# A nanobody against a strand and its flanking helices on holo-[acyl-carrier-protein] synthase

A strand flanked by helices poses a mixed chemical problem: its backbone needs hydrogen-bond partners, while its hydrophobic side chains lie among charged ones that are costly to shield from water. Here a 119-residue nanobody (VHH) faced such a site on holo-[acyl-carrier-protein] synthase from Betaproteobacteria.

Target sequence: MIFGIGTDAIEIARIEAAVTRHGERFIARILGPRERAVHARRAAQSRTRGTMYLATRFAGKEAIAKAIGLGMNAPMHWHAAEIVNTDSGKPEVVADSGLGAFLAERGLRLHVSVSDSETLALAYAVAEAV

Starting nanobody: QVQLVESGGGLVQAGGSLRLSCAASGSIFGVINMGWYRQAPGKQRELVAAISSGGNTNYADSVKGRFTISRDNAKNTVYLQMNSLKPGDTAVYYCNLVKEVGNILLAYWGQGTQVTVSS

The two are predicted to dock like this:
Amino acid sequence: MIFGIGTDAIEIARIEAAVTRHGERFIARILGPRERAVHARRAAQSRTRGTMYLATRFAGKEAIAKAIGLGMNAPMHWHAAEIVNTDSGKPEVVADSGLGAFLAERGLRLHVSVSDSETLALAYAVAEAV
Amino acid sequence: QVQLVESGGGLVQAGGSLRLSCAASGSIFGVINMGWYRQAPGKQRELVAAISSGGNTNYADSVKGRFTISRDNAKNTVYLQMNSLKPGDTAVYYCNLVKEVGNILLAYWGQGTQVTVSS
Repeated sequence: MIFGIGTDAIEIARIEAAVTRHGERFIARILGPRERAVHARRAAQSRTRGTMYLATRFAGKEAIAKAIGLGMNAPMHWHAAEIVNTDSGKPEVVADSGLGAFLAERGLRLHVSVSDSETLALAYAVAEAV
Repeated sequence: QVQLVESGGGLVQAGGSLRLSCAASGSIFGVINMGWYRQAPGKQRELVAAISSGGNTNYADSVKGRFTISRDNAKNTVYLQMNSLKPGDTAVYYCNLVKEVGNILLAYWGQGTQVTVSS
């Protein structure tokens, strides 16, 4: 049963502008420690790959926030959910204790998909009641 | 619940070695990843090394060739062998574990152990 869905789209240029203005502070605000490790590798390949990674996680967390009905309100926040790829390349959500408790109390599983183009990052999230 | 206990930190001269240990106890079924992160004063917490349940390892570029992560499956313990230590390696080192509980991936953190490298 679907509890909720969320989508988000963000212009990559807006993310680039935020990184230019705020630097590492912005990146660290959005990305948790696992995501920062991946971001560092992507950014070492090119600035564009780093920015695209950041944009997809920004959009992904907004989509998750909508799917669970909280927005960016506790227990949902930027580091509460980390979007990481498994060995298969499928994105998975790693939750902190606060978000984890919220999901468990409601019997929810999160699904997330992210995509990007030259100009947009897109995310789609489903909260599945199990 | 999962409890993570770090040990092995301390003061060491540049060029020296330390071995960190992190023992996981409690509800440890479904662990998919364990690793080490570090945080220096005024800096963000960053990956040092991680090891999956399948044995795949991942290292920060700054520690490759100097640090080695390993896992003792029988003891549910992960180790970080740190060789050729530099003053820039000075930080609090945190153990981290991710496990599957039901249909949710949960992250757990240790309290941290201080590593200080003097020049």

All structures and binding outcomes were computed, and none came from measurement. Numbering is sequential along each chain and follows no antibody scheme.

In the starting model, the binder's CDR3 loop paired with the backbone of target A95, while its framework rested against target A28, P33, R36 and A37. A script chose the substitutions, and each variant was compared with its parent, the best design up to that point.

## The base of CDR3

L97→A shortened a binder leucine that only grazed target R34. The variant showed poorer predicted binding and was dropped. Alanine made no lasting target contact. So little was lost at the interface that the leucine may have mattered more for supporting the loop.

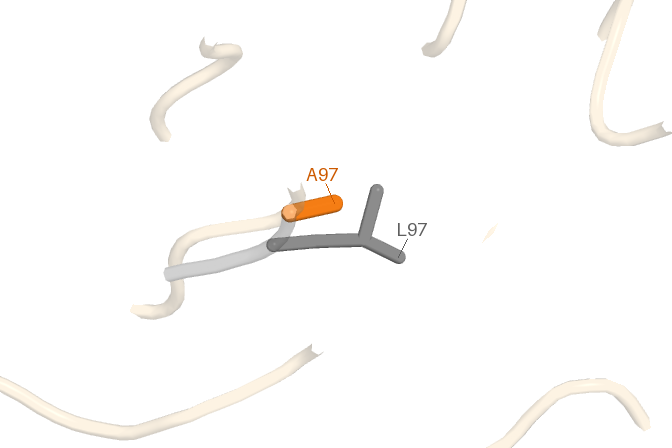
L97→A, with the old side chain gray and the new one orange; target residues, blue in these close-ups, were too distant to draw here. Throughout, dashed lines are the polar contacts of just the one model drawn; the description keeps to bonds found in a majority of the models.

Binder A107 formed a backbone hydrogen bond with target A95. Consider A107→S, which tended to improve modelled binding and became the parent. Serine kept that bond and added one to target R34, suggesting that a small polar group suited the space beside the arginine.

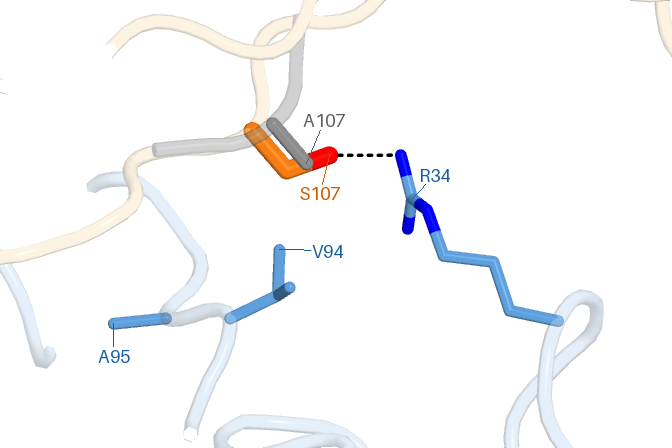
A107→S with target R34, V94 and A95.

## CDR3 along the target strands and helix

L106→Q put an amide where the binder's leucine had rested on target G100, in a helix. With this change, the binder was predicted to bind far worse, and the parent stayed. No reliable pose emerged. Glycine leaves a shallow patch on a helix, which a nonpolar side chain probably covered more favorably.

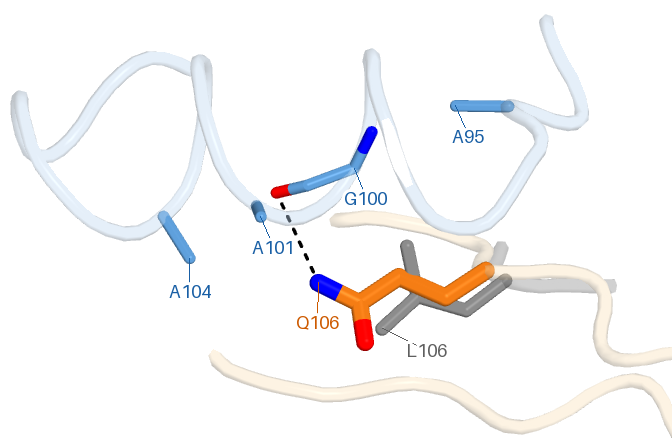
L106→Q with target A95, G100, A101 and A104.

E100→F, N103→G and S107→A came together. Binder E100 had no steady partner, N103 lay against target R109, and S107 bonded to target R34 and A95. Engineered into the parent, the set greatly loosened predicted binding and was discarded. Glycine scarcely reached R109 and alanine lost the R34 bond. Those losses, or a more flexible loop, may have outweighed new contacts from binder N58 to target R41 and binder L106 to target A95.

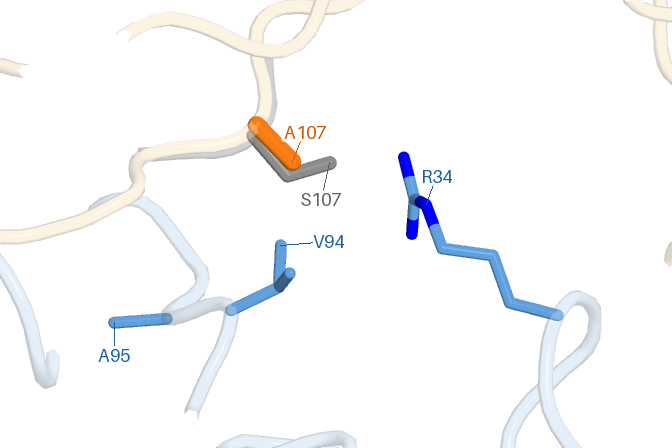
S107→A with target R34, V94 and A95.

N103→F replaced the asparagine beside target R109 with an aromatic residue. With this substitution, affinity was expected to increase, and the variant became the parent. The ring kept the R109 contact and also reached target V130, plausibly because its broad face could cover both side chains.

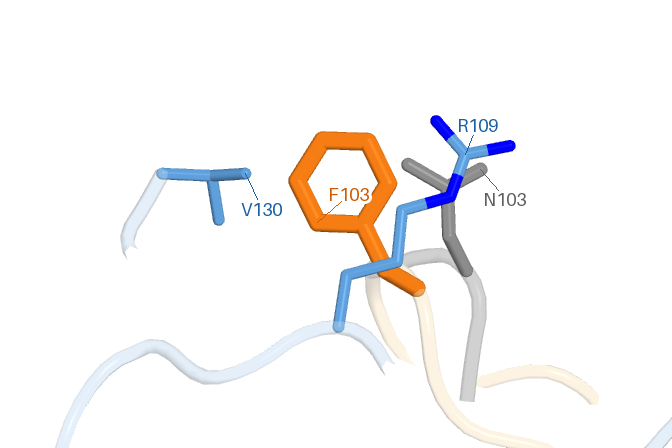
N103→F with target R109 and V130.

L106→F enlarged the binder residue over target G100. The computed result was essentially no change from the parent, so leucine stayed. Phenylalanine covered the same glycine, and its extra bulk apparently found nothing further to use.

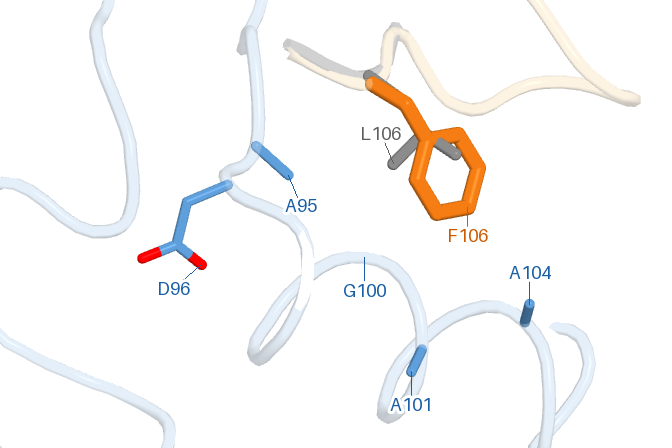
L106→F with target A95, D96, G100, A101 and A104.

F103→I, I104→V and L105→N altered a hydrophobic stretch. Binder F103 had touched target R109 and V130, I104 target L103 and A104, and L105 target E92, V94 and A95. The variant showed much poorer predicted binding and was dropped. Isoleucine added contacts with target G107 and L108, valine lost A104, and asparagine hydrogen-bonded to E92. The new contacts probably failed to compensate for the reduced nonpolar surface.

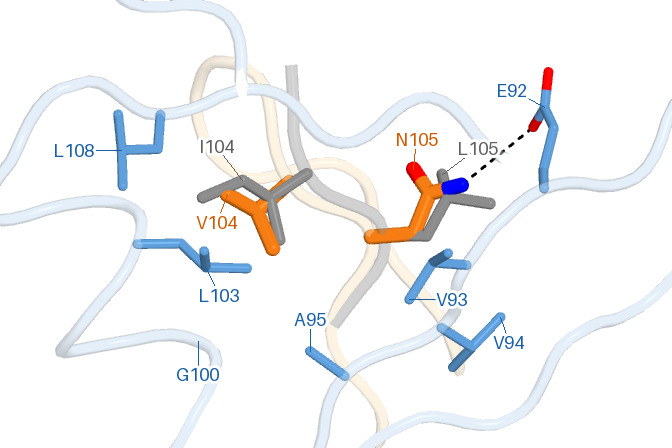
L105→N and I104→V with target E92, V94, A95 and L103.

I104→L, L105→F and L106→N changed the residues lying, respectively, on target L103 and A104, along the strand around target V94, and over target G100. This combination tended to worsen modelled binding sharply and was not kept. The binder could not be placed reliably. An amide at binder position 106 echoed L106→Q, although the other substitutions may have contributed.

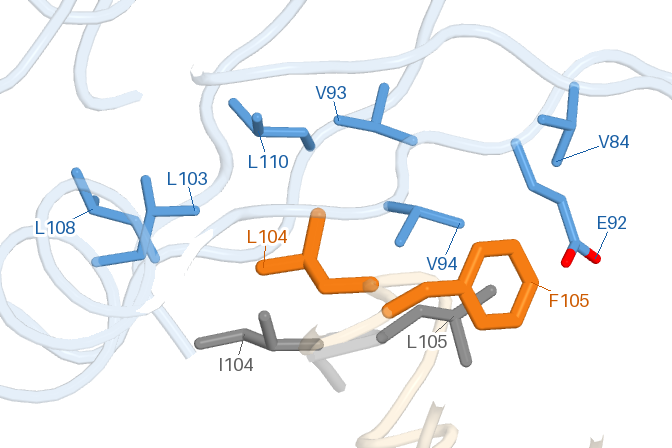
L105→F and I104→L, laid onto the parent's pose, with target E92, V94, L103 and L108.

F103→I alone removed the ring touching target R109 and V130. With it, the binder was expected to bind far worse, and phenylalanine stayed. Isoleucine touched both residues plus target L108, and binder L106 gained target A95. These contacts did not explain the loss; a flat ring may simply have fitted better than a branched chain.

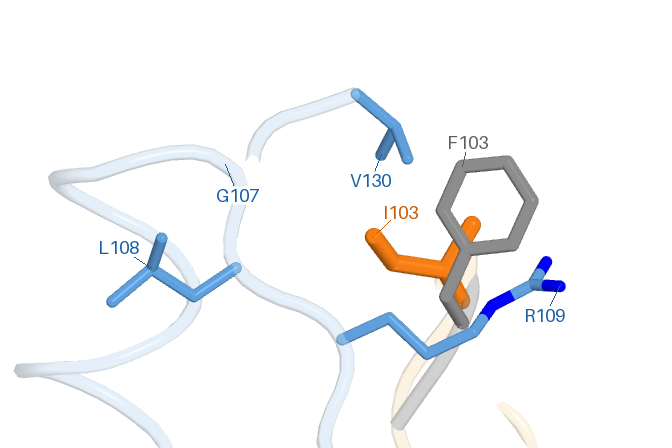
F103→I with target G107, L108, R109 and V130.

F103→Q, I104→Y and L105→K brought polar groups to the stretch covering target R109 and V130, the helix at target L103, and the strand at target V94. Built into the parent, they greatly loosened predicted binding and were discarded. Lysine formed a salt bridge with target E92, glutamine lost V130, and tyrosine exchanged target A104 for L108. The charge pair apparently could not offset the disturbed packing.

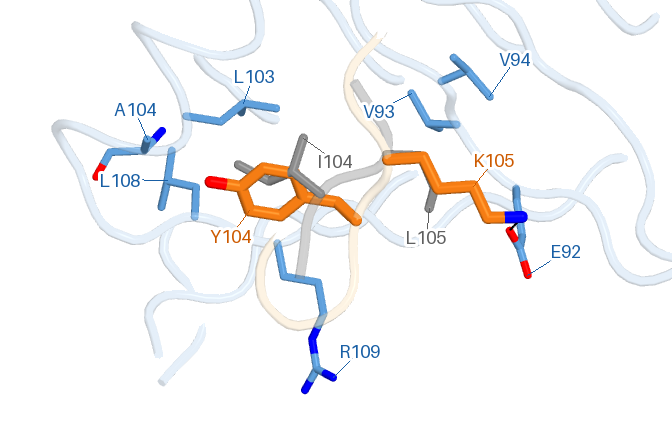
I104→Y and L105→K with target E92, V94, L103, A104 and L108.

## The charged rim and the backbone pairing

N33→E, in CDR1, and E100→R changed binder residues without steady target contacts, while L106→I reshaped the one over target G100. With all three in place, affinity was predicted to increase, and this became the parent. Binder R100 formed a salt bridge with target E92, E33 brushed target R34, and I106 still covered G100. Binder Y108 gained target S97, while S107 lost its bond to R34. Reversing the charge near E92 was a plausible source of the gain, but no variant isolated it.

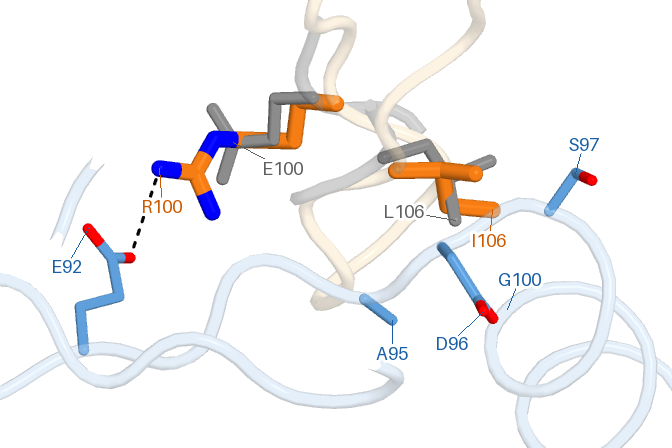
L106→I and E100→R with target E92, S97 and G100.

Y59→L, in CDR2, accompanied F103→W and S107→I. Binder Y59 had no steady contact, F103 covered target R109 and V130, and S107 now paired with the backbone of target A95 and S97. The computed result was a large regression from the parent, which stayed. Tryptophan kept the ring's partners, while isoleucine touched target V94 but lost the S97 bond. Binder N96 lost target R34 and binder V98 lost V94, suggesting crowding at the loop's base.

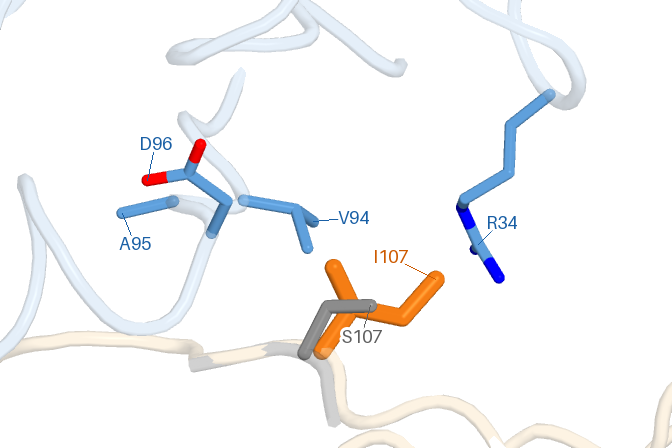
S107→I with target R34, V94, A95 and D96.

Y59→Q, I106→T and S107→Y changed the same noncontacting tyrosine, the cover over target G100, and the serine paired with target A95 and S97. The variant showed far poorer predicted binding and was dropped. Binder Y107 bonded to the backbone of target H79, but threonine only skimmed the surface, and binder L47, V98 and I104 lost target A37, V94 and A104, respectively. The bulky new tyrosine may have shifted the whole binder.

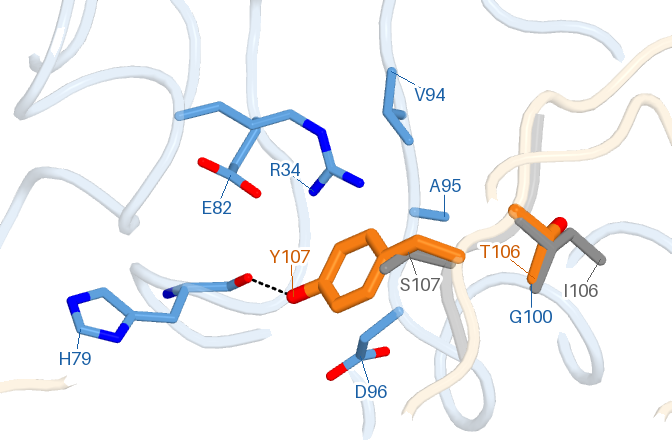
S107→Y and I106→T with target R34, H79, V94, A95 and G100.

Binder L105 lay against target E92 and V94 and paired with the backbone of target A95. Consider L105→F, which tended to leave modelled binding alone and was not carried forward. Phenylalanine kept those contacts, although binder R100 lost its salt bridge to E92. Either the ring compensated or the bridge contributed little.

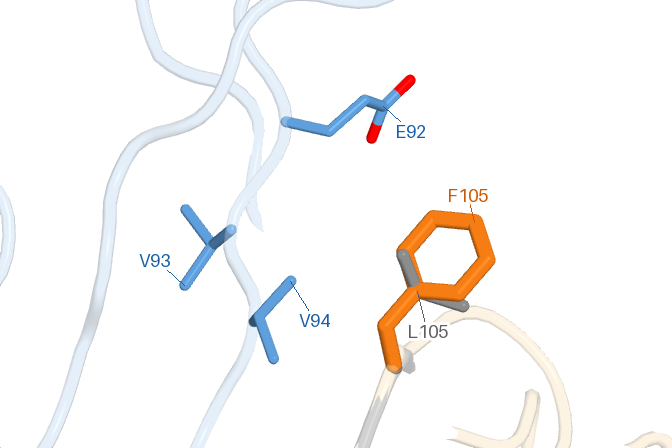
L105→F with target E92, V93 and V94.

## Around target R34 and R109

N96→W replaced the binder asparagine that hydrogen-bonded to target R34. With this change, the binder was predicted to bind far worse, so asparagine stayed. Tryptophan rested against R34 without the bond, and binder L47 lost target A37, although binder S107 gained a bond to the backbone of target A95. The large ring probably both removed a useful polar interaction and displaced the framework.

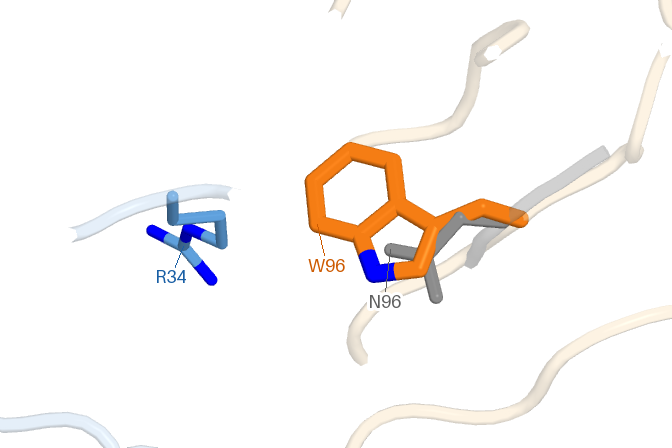
N96→W with target R34.

V98→I, F103→I and L105→F changed the valine on target V94, the ring on target R109 and V130, and the leucine on target E92 and V94. Engineered into the parent, they greatly weakened predicted binding and were discarded. Binder I98 added target R34 and F105 kept the leucine's contacts, but I103 lost V130 and R100 lost its salt bridge. F103→I, already damaging alone, was the likeliest cause.

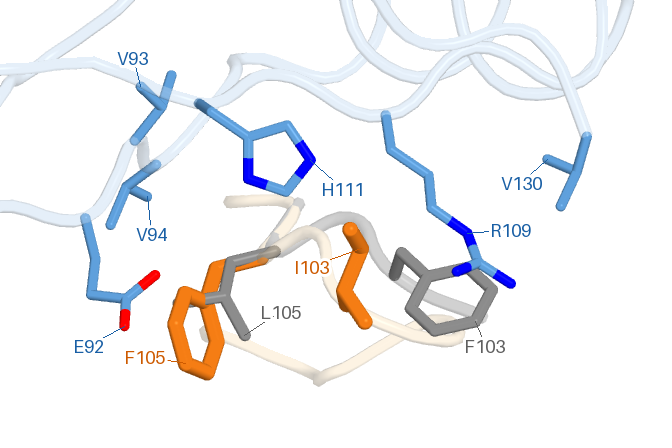
L105→F and F103→I with target E92, V94, R109 and V130.

Y59→N, F103→L and S107→A altered the noncontacting tyrosine, the ring on target R109 and V130, and the serine paired with target A95 and S97. With this set, affinity was expected to decrease, and the parent stayed. Leucine kept both of the ring's partners, alanine kept only the A95 bond, and asparagine found no steady partner. Losing either the aromatic face or the S97 bond could have been responsible.

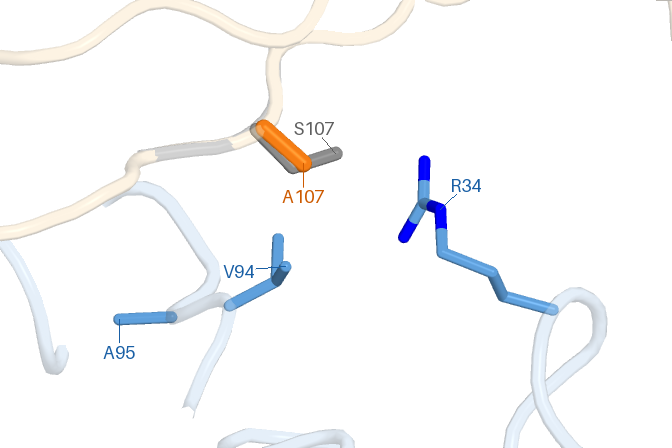
S107→A with target R34, V94 and A95.

F103→R, I106→Y and Y108→A changed the binder's contacts with target R109 and V130, G100, and S97, respectively. The computed result was a large regression from the parent, and the set was dropped. Arginine sat near the like charges of target K90 and R109 and no longer reached V130. Tyrosine still covered G100, but alanine lost S97 and binder I104 lost target A104. Repulsion and reduced packing probably both contributed.

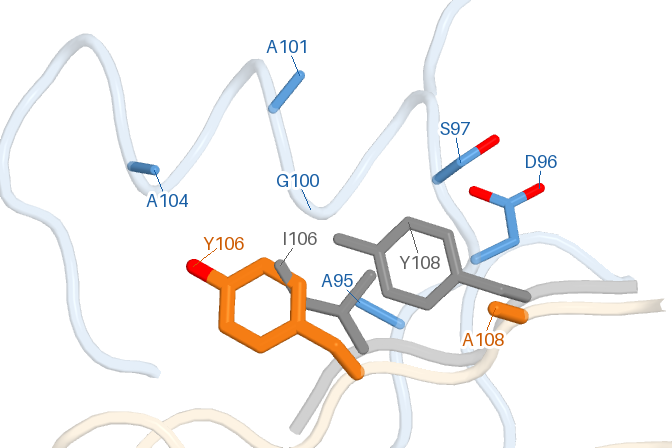
I106→Y and Y108→A with target D96, S97, G100 and A104.

## The interface as a whole

The best design carried N33→E, E100→R, N103→F, L106→I and A107→S. It was predicted to bind far better than the starting nanobody, with a confidently modelled interface.

Final sequence: QVQLVESGGGLVQAGGSLRLSCAASGSIFGVIEMGWYRQAPGKQRELVAAISSGGNTNYADSVKGRFTISRDNAKNTVYLQMNSLKPGDTAVYYCNLVKRVGFILISYWGQGTQVTVSS

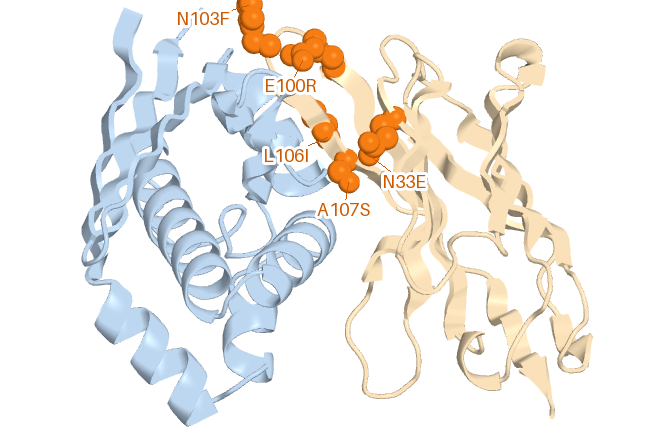
The final complex, with the target pale blue, the binder pale orange and side chains that differ from the start as orange spheres.

The predictions favored a CDR3 whose backbone paired with target A95 through binder positions 105 and 107, while framework residues Y37, Q44, R45, L47 and W109 lay against the helical surface around target P33.

Among binder side chains, they favored phenylalanine at 103, across target R109 and V130, and a nonpolar residue at 106, over target G100. Leucine and phenylalanine served about equally at 105. Isoleucine remained at 104, though it was only changed in combinations. Near target R34, compact polar residues fared best: asparagine at 96 and serine at 107. Leucine was preferred to alanine at 97 despite little contact. Arginine at 100, facing target E92, was favored only as part of a set.

The predictions argued against isoleucine at 103, glutamine at 106 and tryptophan at 96. Combined substitutions also cautioned, less firmly, against bulk at 107, positive charge at 103, and trading the hydrophobic packing of positions 103 to 106 for a new hydrogen bond or salt bridge.